Designing a nanobody against a bacterial antibiotic biosynthesis monooxygenase

Target sequence: MHSSQTGTQPVTVVITCTIQPDKLELARRELRAVIRQVMALEPACLGIRVHEDARAPNRWLIVEQWASEAAFTGPHMQQPHMQAFMQTAQTFLDGQADFGFWHETLAT

Starting binder, numbered sequentially along the chain: QLQLVESGGGLVQAGGSMRLSCAASGSISGYIMGWHRQAPGKQRELVAAIYRESIYYDDSVKGRFTISRDNTKNTVYLQMNSLKVEDTAVYYCARLDIREIPKFYWGQGTQVTVSS

Predicted structure:
Amino acid sequence: MHSSQTGTQPVTVVITCTIQPDKLELARRELRAVIRQVMALEPACLGIRVHEDARAPNRWLIVEQWASEAAFTGPHMQQPHMQAFMQTAQTFLDGQADFGFWHETLAT
Amino acid sequence: QLQLVESGGGLVQAGGSMRLSCAASGSISGYIMGWHRQAPGKQRELVAAIYRESIYYDDSVKGRFTISRDNTKNTVYLQMNSLKVEDTAVYYCARLDIREIPKFYWGQGTQVTVSS
């Protein structure tokens, strides 16, 4: 029997942020490292795709597939590797990251 | 300068109930609020989290604990029922801002002791 609740269905998490221009290599290195930890330790993460804006490489778009919104907003955000990453990210982000939760309706 | 103050902890018999409160000195609306616990000699672990309509519970507390929030009072609650000796820990409230500069705010903790 299936139960449907907000936050229990698969979700796409879309994150946009701007990196301080003089910190771009640090940010790339730190992001790659934390993604390795996420993929190794968090089976609820189904995949992560990272994009740099074609005309402004310090503008990033990160698209993540998660088993549920609750897995993202709960355990994912509390993991030690995420806490360490967020602490370091304070040194390279320019302003706030935006994020939203989306449902995929078509994929080819 | 966000401050989070936990209260409601204490001594309770196994099978009993207890309600923890976390009063924030600022808004909790739009943030991830969570309860963690740390037993002696163990790592701090996430117990429950709430973000808008999305609620997470650790498997060890599902069906026994309920997280809730009152945005008008800037307060988060953890209702703990059917308590077990294994639930003995210091319980911490946390606020995480995922839309601003990544910041993680912790309360001071409140002790919960479950006796047999």

All structures and binding effects here are predicted by computation, not measured in a laboratory.

1. The binder's Tyr51, in CDR2, rests against target Thr73 and Phe101, and its Ile98, in CDR3, against target Phe99. Does Tyr51Asn/Ile98Leu enhance predicted binding? No, it reduces it sharply, and no reliable binding geometry emerges. Trading an aromatic ring for a small amide is the more drastic change and the likelier cause, though the mutations are not separated.

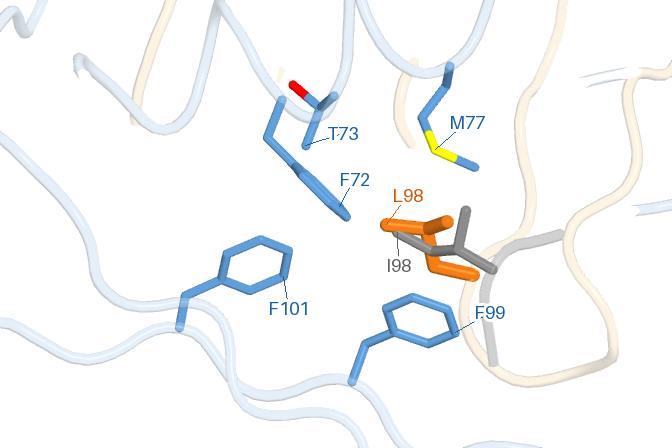
Ile98Leu beside target Phe72, Met77, Phe99 and Phe101, with the old side chain gray, the new one orange and target residues blue. These views use one predicted model apiece and draw its polar contacts as dashes; some don't hold up in repeat predictions, and the text doesn't count them.

2. Ile98Tyr alone replaces the binder's aliphatic contact with target Phe99. Is predicted binding up, down or flat? Far down, and the binder cannot be placed with confidence. A rigid ring with a polar tip may be too large for this hydrophobic spot.

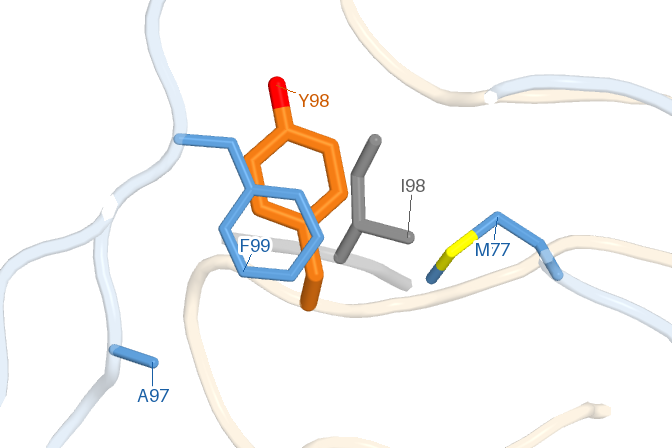
Ile98Tyr with target Met77, Ala97 and Phe99.

3. Ala49Tyr/Ile98Phe changes a CDR2 alanine that grazes target Gly74, along with the isoleucine against target Phe99. Is it predicted to strengthen or weaken binding? To weaken it greatly, leaving no trustworthy model of the complex. Both mutations add bulk, so crowding at either site is plausible.

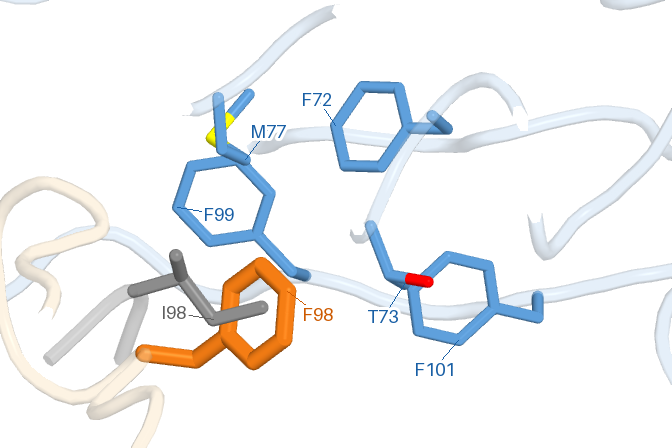
Ile98Phe with target Phe72, Met77, Phe99 and Phe101.

4. In CDR3, Arg99 hydrogen-bonds to the backbone of target Phe99, and Ile101 leans on target Gln90. Is modelled binding gained or reduced with Arg99Ile/Ile101Ser? Reduced. The new Ile99 meets target Gln96 but makes no hydrogen bond, and Ser101 only brushes Gln90. The smaller nonpolar surface at 101 may be responsible, though either mutation could contribute.

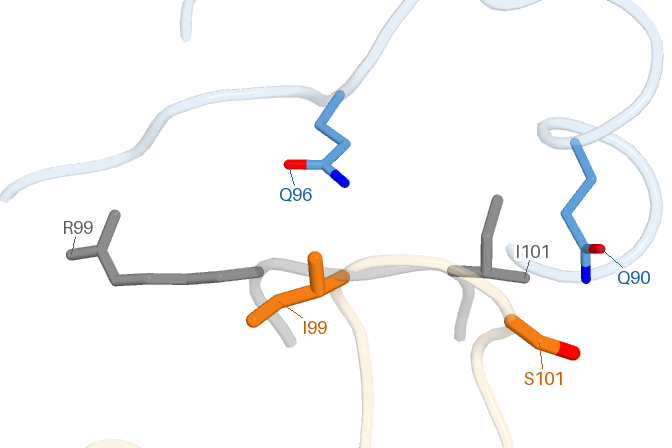
Arg99Ile/Ile101Ser near target Gln90 and Gln96, with the old binder laid onto the new pose.

5. In CDR2, Ser54 hydrogen-bonds to target Glu69, and Tyr56 lies over target Gly74 and Pro75. Is the prediction for Ser54Asp/Tyr56Phe better, worse or a tie? Far worse, with no dependable pose. Aspartate probably does the damage, since it replaces a hydrogen-bond donor with a negative charge beside the target's glutamate.

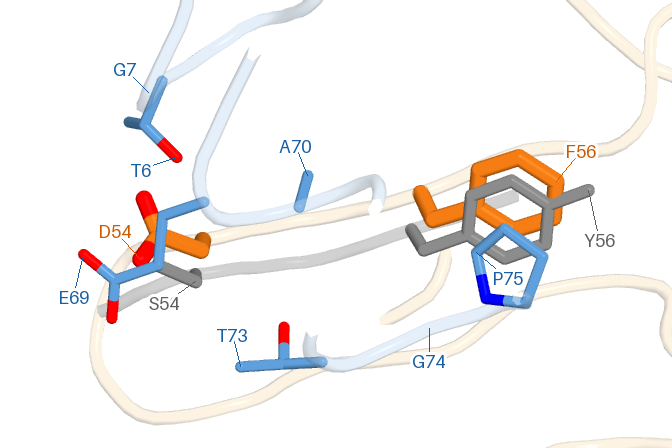
Ser54Asp/Tyr56Phe with target Glu69, Ala70, Gly74 and Pro75.

6. The binder's Ala49 sits lightly on target Gly74, and its Glu100, in CDR3, touches target Gln96. Does Ala49Tyr/Glu100Tyr enhance predicted binding? No, it reduces it steeply, and the placement is uncertain. Both candidates carrying Tyr49 fare badly, which suggests little room there, although neither isolates it.

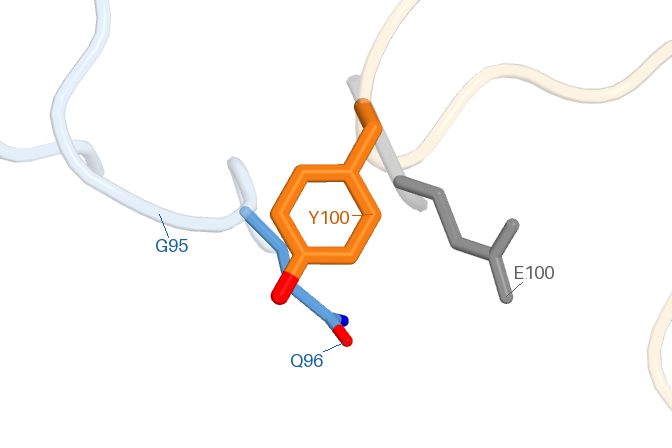
Glu100Tyr with target Gly95 and Gln96.

7. Pro102, in CDR3, presses on target Met86 and hydrogen-bonds through its backbone to target Gln90. Is computed binding up, down or flat after Pro102Gly? Up, and this candidate replaces the start as the incumbent. Glycine only skims target Met86, Gln87 and Gln90, but the backbone of binder Ile101 now bonds to Gln90, while binder Tyr56 loses its contact with target Gly74. Removing proline's constraint probably lets the loop settle more favorably.

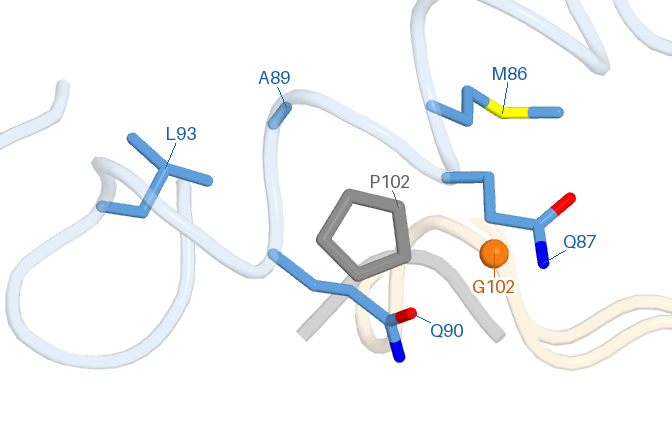
Pro102Gly with target Met86, Gln87 and Gln90.

8. The incumbent's Ile98 nestles among target Phe72, Phe99 and Phe101, and its Tyr51 still meets target Thr73 and Phe101. Is Tyr51Ser/Ile98Val predicted to strengthen or weaken binding? To weaken it severely, with no convincing arrangement of the pair. Shrinking both side chains probably leaves the target's aromatic patch poorly covered.

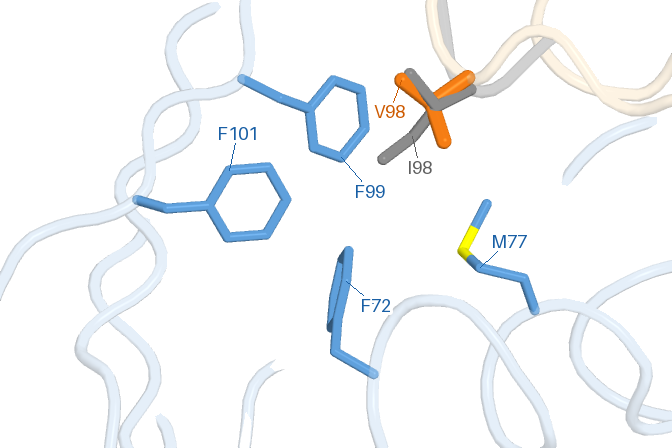
Ile98Val with target Phe72, Met77, Phe99 and Phe101.

9. The binder's Ser54 bonds to target Glu69 and touches Ala70, while Phe104, in CDR3, lies against target Gln78 and Gln83. Is predicted binding gained or reduced with Ser54Trp/Phe104Tyr? Greatly reduced, and the new contacts cannot be read reliably. Tryptophan is the stronger suspect, because it puts a large ring system where a small hydroxyl fitted.

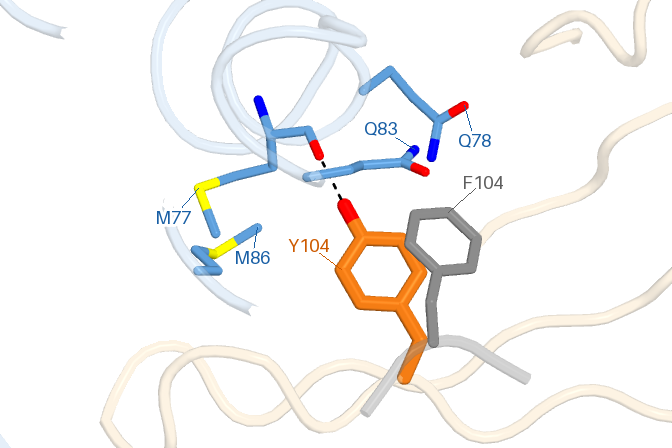
Phe104Tyr with target Met77, Gln78, Gln83 and Met86.

10. Tyr56Phe alone removes the hydroxyl from the binder ring covering target Pro75. Is the predicted result better, worse or a tie? A tie, so the incumbent stays. Phenylalanine keeps the proline contact, and binder Arg99 picks up one with target Gln96. The hydroxyl seems dispensable, which points to Ser54Asp as the problem in candidate 5.

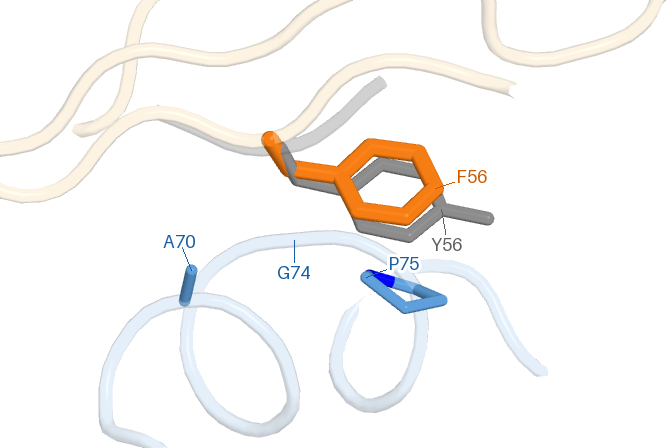
Tyr56Phe with target Ala70, Gly74 and Pro75.

11. In CDR3, Leu96 contacts target Met77 and Met86, while Arg99 now only grazes target Gln96, Ala97 and Phe99. Does Leu96Ile/Arg99Gly enhance modelled binding? No, it is essentially unaltered, and neither mutation is kept. Ile96 scarcely reaches Met77 and binder Phe104 loses its packing against target Gln78, but Gly99 forms a backbone-to-backbone hydrogen bond with Ala97. The gain and losses may cancel.

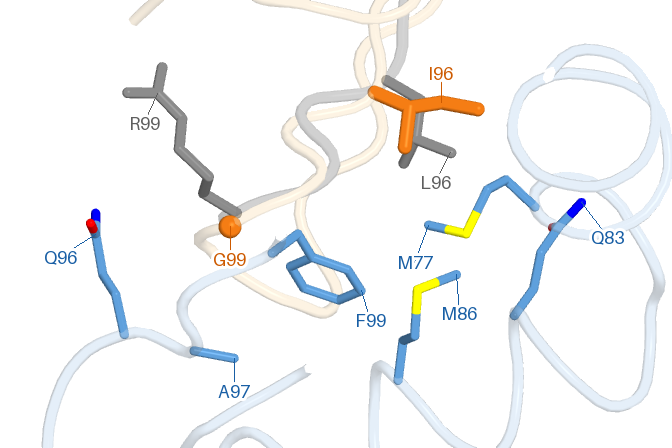
Leu96Ile/Arg99Gly with target Met77, Met86, Gln96, Ala97 and Phe99.

12. The binder's Ile101 rests on target Met86, its backbone bonded to target Gln90. Is predicted binding up, down or flat after Ile101Phe? Flat, so isoleucine stays. The phenylalanine keeps the bond and reaches target Phe85, Met86, Ala89, Leu93 and Phe99. There appears to be room for a ring, but the contacts do not explain why the broader packing brings no benefit.

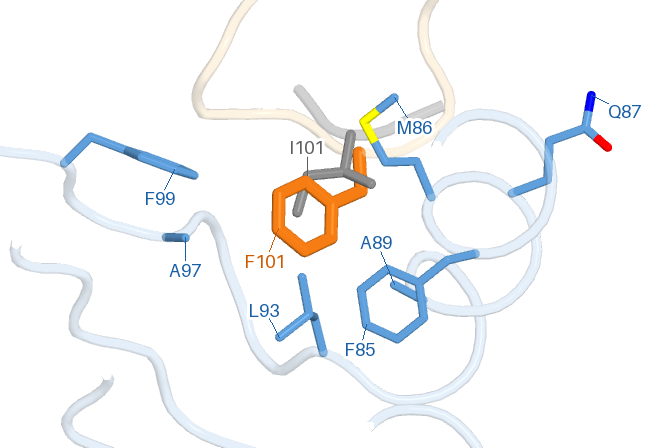
Ile101Phe with target Phe85, Met86, Ala89, Leu93 and Phe99.

13. Tyr56Phe/Ile98Ala alters the binder's ring over target Pro75 and its isoleucine among target Phe72, Phe99 and Phe101. Is it predicted to strengthen or weaken binding? To weaken it drastically, with no credible docked structure. Since Tyr56Phe alone is neutral, Ile98Ala is the likely cause: a methyl group is presumably too short to fill the space between the target's rings.

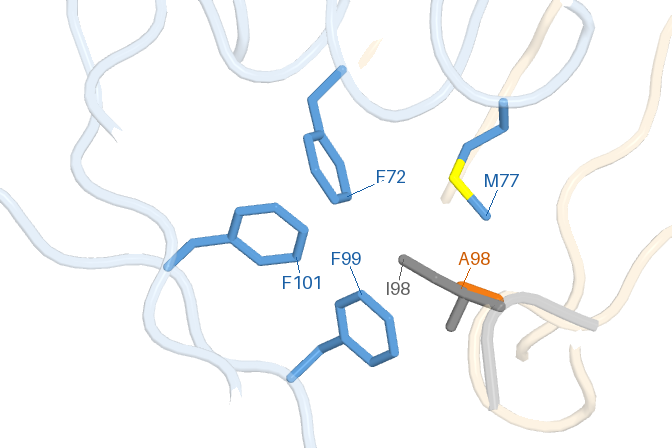
Ile98Ala with target Phe72, Met77, Phe99 and Phe101.

14. The incumbent's Gly102 makes only glancing contact with target Met86, Gln87 and Gln90. Is computed binding gained or reduced with Gly102Leu? Neither, and glycine stays. Leucine settles against Met86, and binder Glu100 gains a hydrogen bond to target Gln96. However, binder Ile101 loses its backbone bond to Gln90, and framework His36 its packing against target Gln78, in what looks like an even trade.

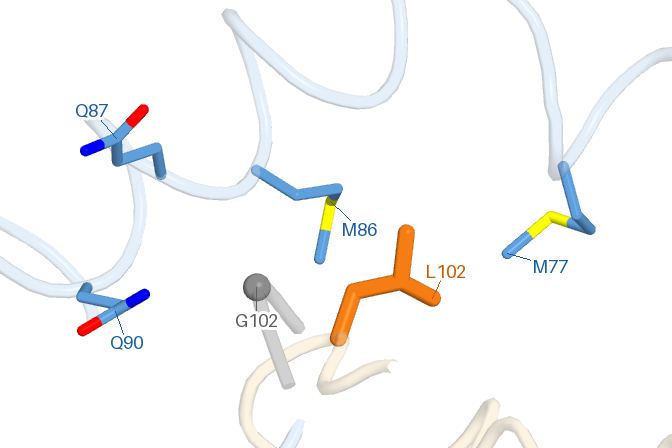
Gly102Leu with target Met77, Met86, Gln87 and Gln90.

15. The binder's Ala49 brushes target Gly74 and Gln78, and its Phe104 lies against target Gln78 and Gln83. Is the prediction for Ala49Ser/Phe104Gly better, worse or a tie? Better, and both mutations join Pro102Gly in the incumbent. Ser49 lightly touches target Thr73 and Gly74, Gly104 has no persistent partner, and binder His36 loses its hydrogen bond to Gln78. These contacts do not explain the gain, and neither mutation can be credited alone.

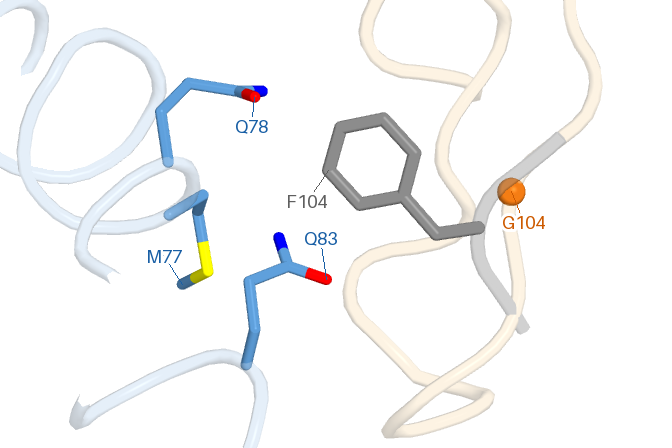
Phe104Gly with target Met77, Gln78 and Gln83.

16. The binder's Tyr51 spans target Thr73 and Phe101, while its Ile101 touches target Met86 and bonds to Gln90. Does Tyr51His/Ile101Tyr enhance predicted binding? No, it reduces it. Tyr101 keeps both interactions and adds target Phe99, but His51 retains only Thr73, and binder Glu53 parts from target Thr6. Because candidate 12 tolerates a ring at 101, the lost aromatic contact at 51 is the likelier cost.

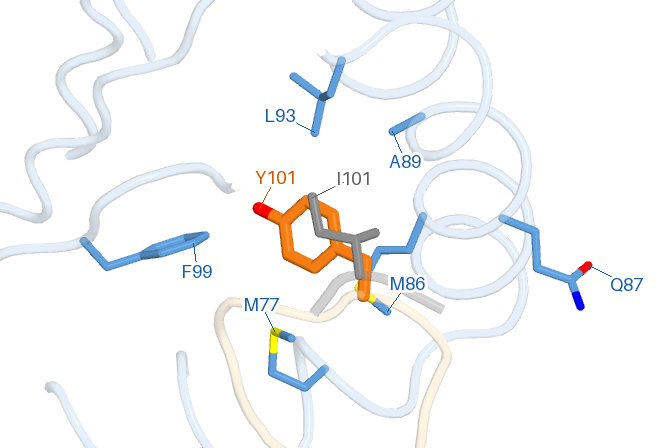
Ile101Tyr with target Met86, Ala89, Leu93 and Phe99.

17. In the incumbent, Leu96 rests on target Met77 and Arg99 on target Phe99. Is modelled binding up, down or flat after Leu96Gly/Arg99Asn? Down. Asn99 touches target Gln96 and Phe99 and bonds to the backbone of Ala97, and binder Ile101 now reaches Met77, but Gly96 makes no lasting contact. Losing leucine's hydrophobic bulk, perhaps with added loop flexibility, seems to outweigh the additions.

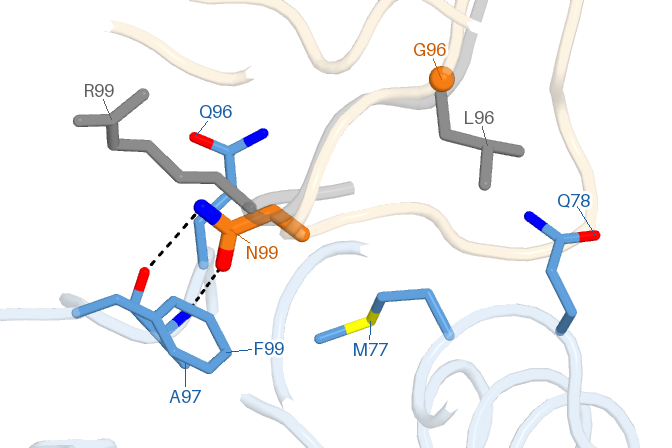
Leu96Gly/Arg99Asn with target Met77, Gln96, Ala97 and Phe99.

18. Tyr51Arg puts a positive charge in place of the binder's ring against target Thr73 and Phe101. Is it predicted to strengthen or weaken binding? To weaken it greatly. Arginine forms a salt bridge with target Glu69 but gives up both packing contacts. An ion pair apparently cannot replace the ring's fit, and this single mutation confirms that the prediction is sensitive to position 51.

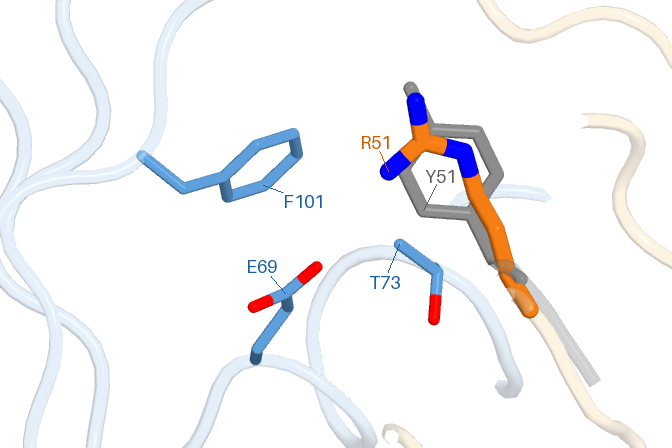
Tyr51Arg with target Glu69, Thr73 and Phe101.

19. The incumbent's Ile98 contacts target Phe72, Met77 and Phe99, while its Gly104 has no regular partner. Is predicted binding gained or reduced with Ile98Leu/Gly104Gln? Gained, and both mutations are kept. Leu98 fits against target Met77, Phe99 and Phe101, and Gln104 hydrogen-bonds to target Gln78. Binder Arg99 also gains contact with target Gln96, while binder Glu53 leaves target Thr6. The new bond, the rearranged packing or both may help. Leucine's acceptance here suggests that Tyr51Asn drives the loss in candidate 1.

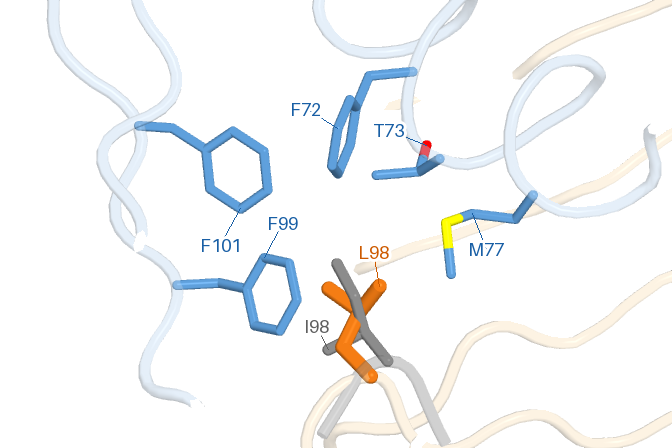
Ile98Leu with target Phe72, Met77, Phe99 and Phe101.

Candidate 19 is the best design overall. It carries Ala49Ser/Ile98Leu/Pro102Gly/Phe104Gln relative to the start and is predicted to bind far better, with a confidently modelled interface.

Final binder: QLQLVESGGGLVQAGGSMRLSCAASGSISGYIMGWHRQAPGKQRELVASIYRESIYYDDSVKGRFTISRDNTKNTVYLQMNSLKVEDTAVYYCARLDLREIGKQYWGQGTQVTVSS

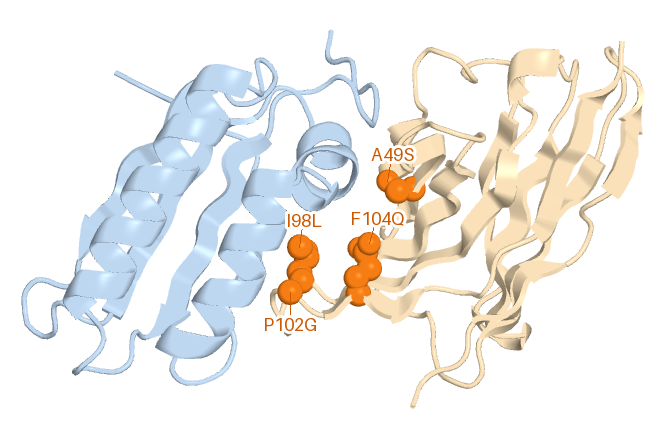
The final complex, with the target pale blue, the binder pale orange and side chains that differ from the start as orange spheres.

The predictions favor a binder that covers the target's hydrophobic patch around Met77, Phe99 and Phe101 with closely fitting side chains. That means leucine or isoleucine at binder position 98, tyrosine at 51 against target Thr73 and Phe101, and an aliphatic residue at 96 beside Met77. Binder position 101 accepts isoleucine or phenylalanine against target Met86, and 56 accepts tyrosine or phenylalanine over target Pro75. The binder's Ile32, His36 and Leu46 also make contact but are untested.

Around this core, the predictions favor neutral polar partners: serine at binder position 54 for target Glu69, and glutamine at 104 for target Gln78, though neither is tested alone. They also favor a small residue at 49, and glycine over proline at 102, where it accompanies a bond from the neighboring backbone to target Gln90. Candidates fare poorly with an aromatic residue or alanine at 98, any tested replacement of Tyr51, tyrosine at 49, or negative charge or bulk at 54, although much of that evidence comes from paired mutations. Extra contacts, even a salt bridge, do not by themselves improve predicted binding.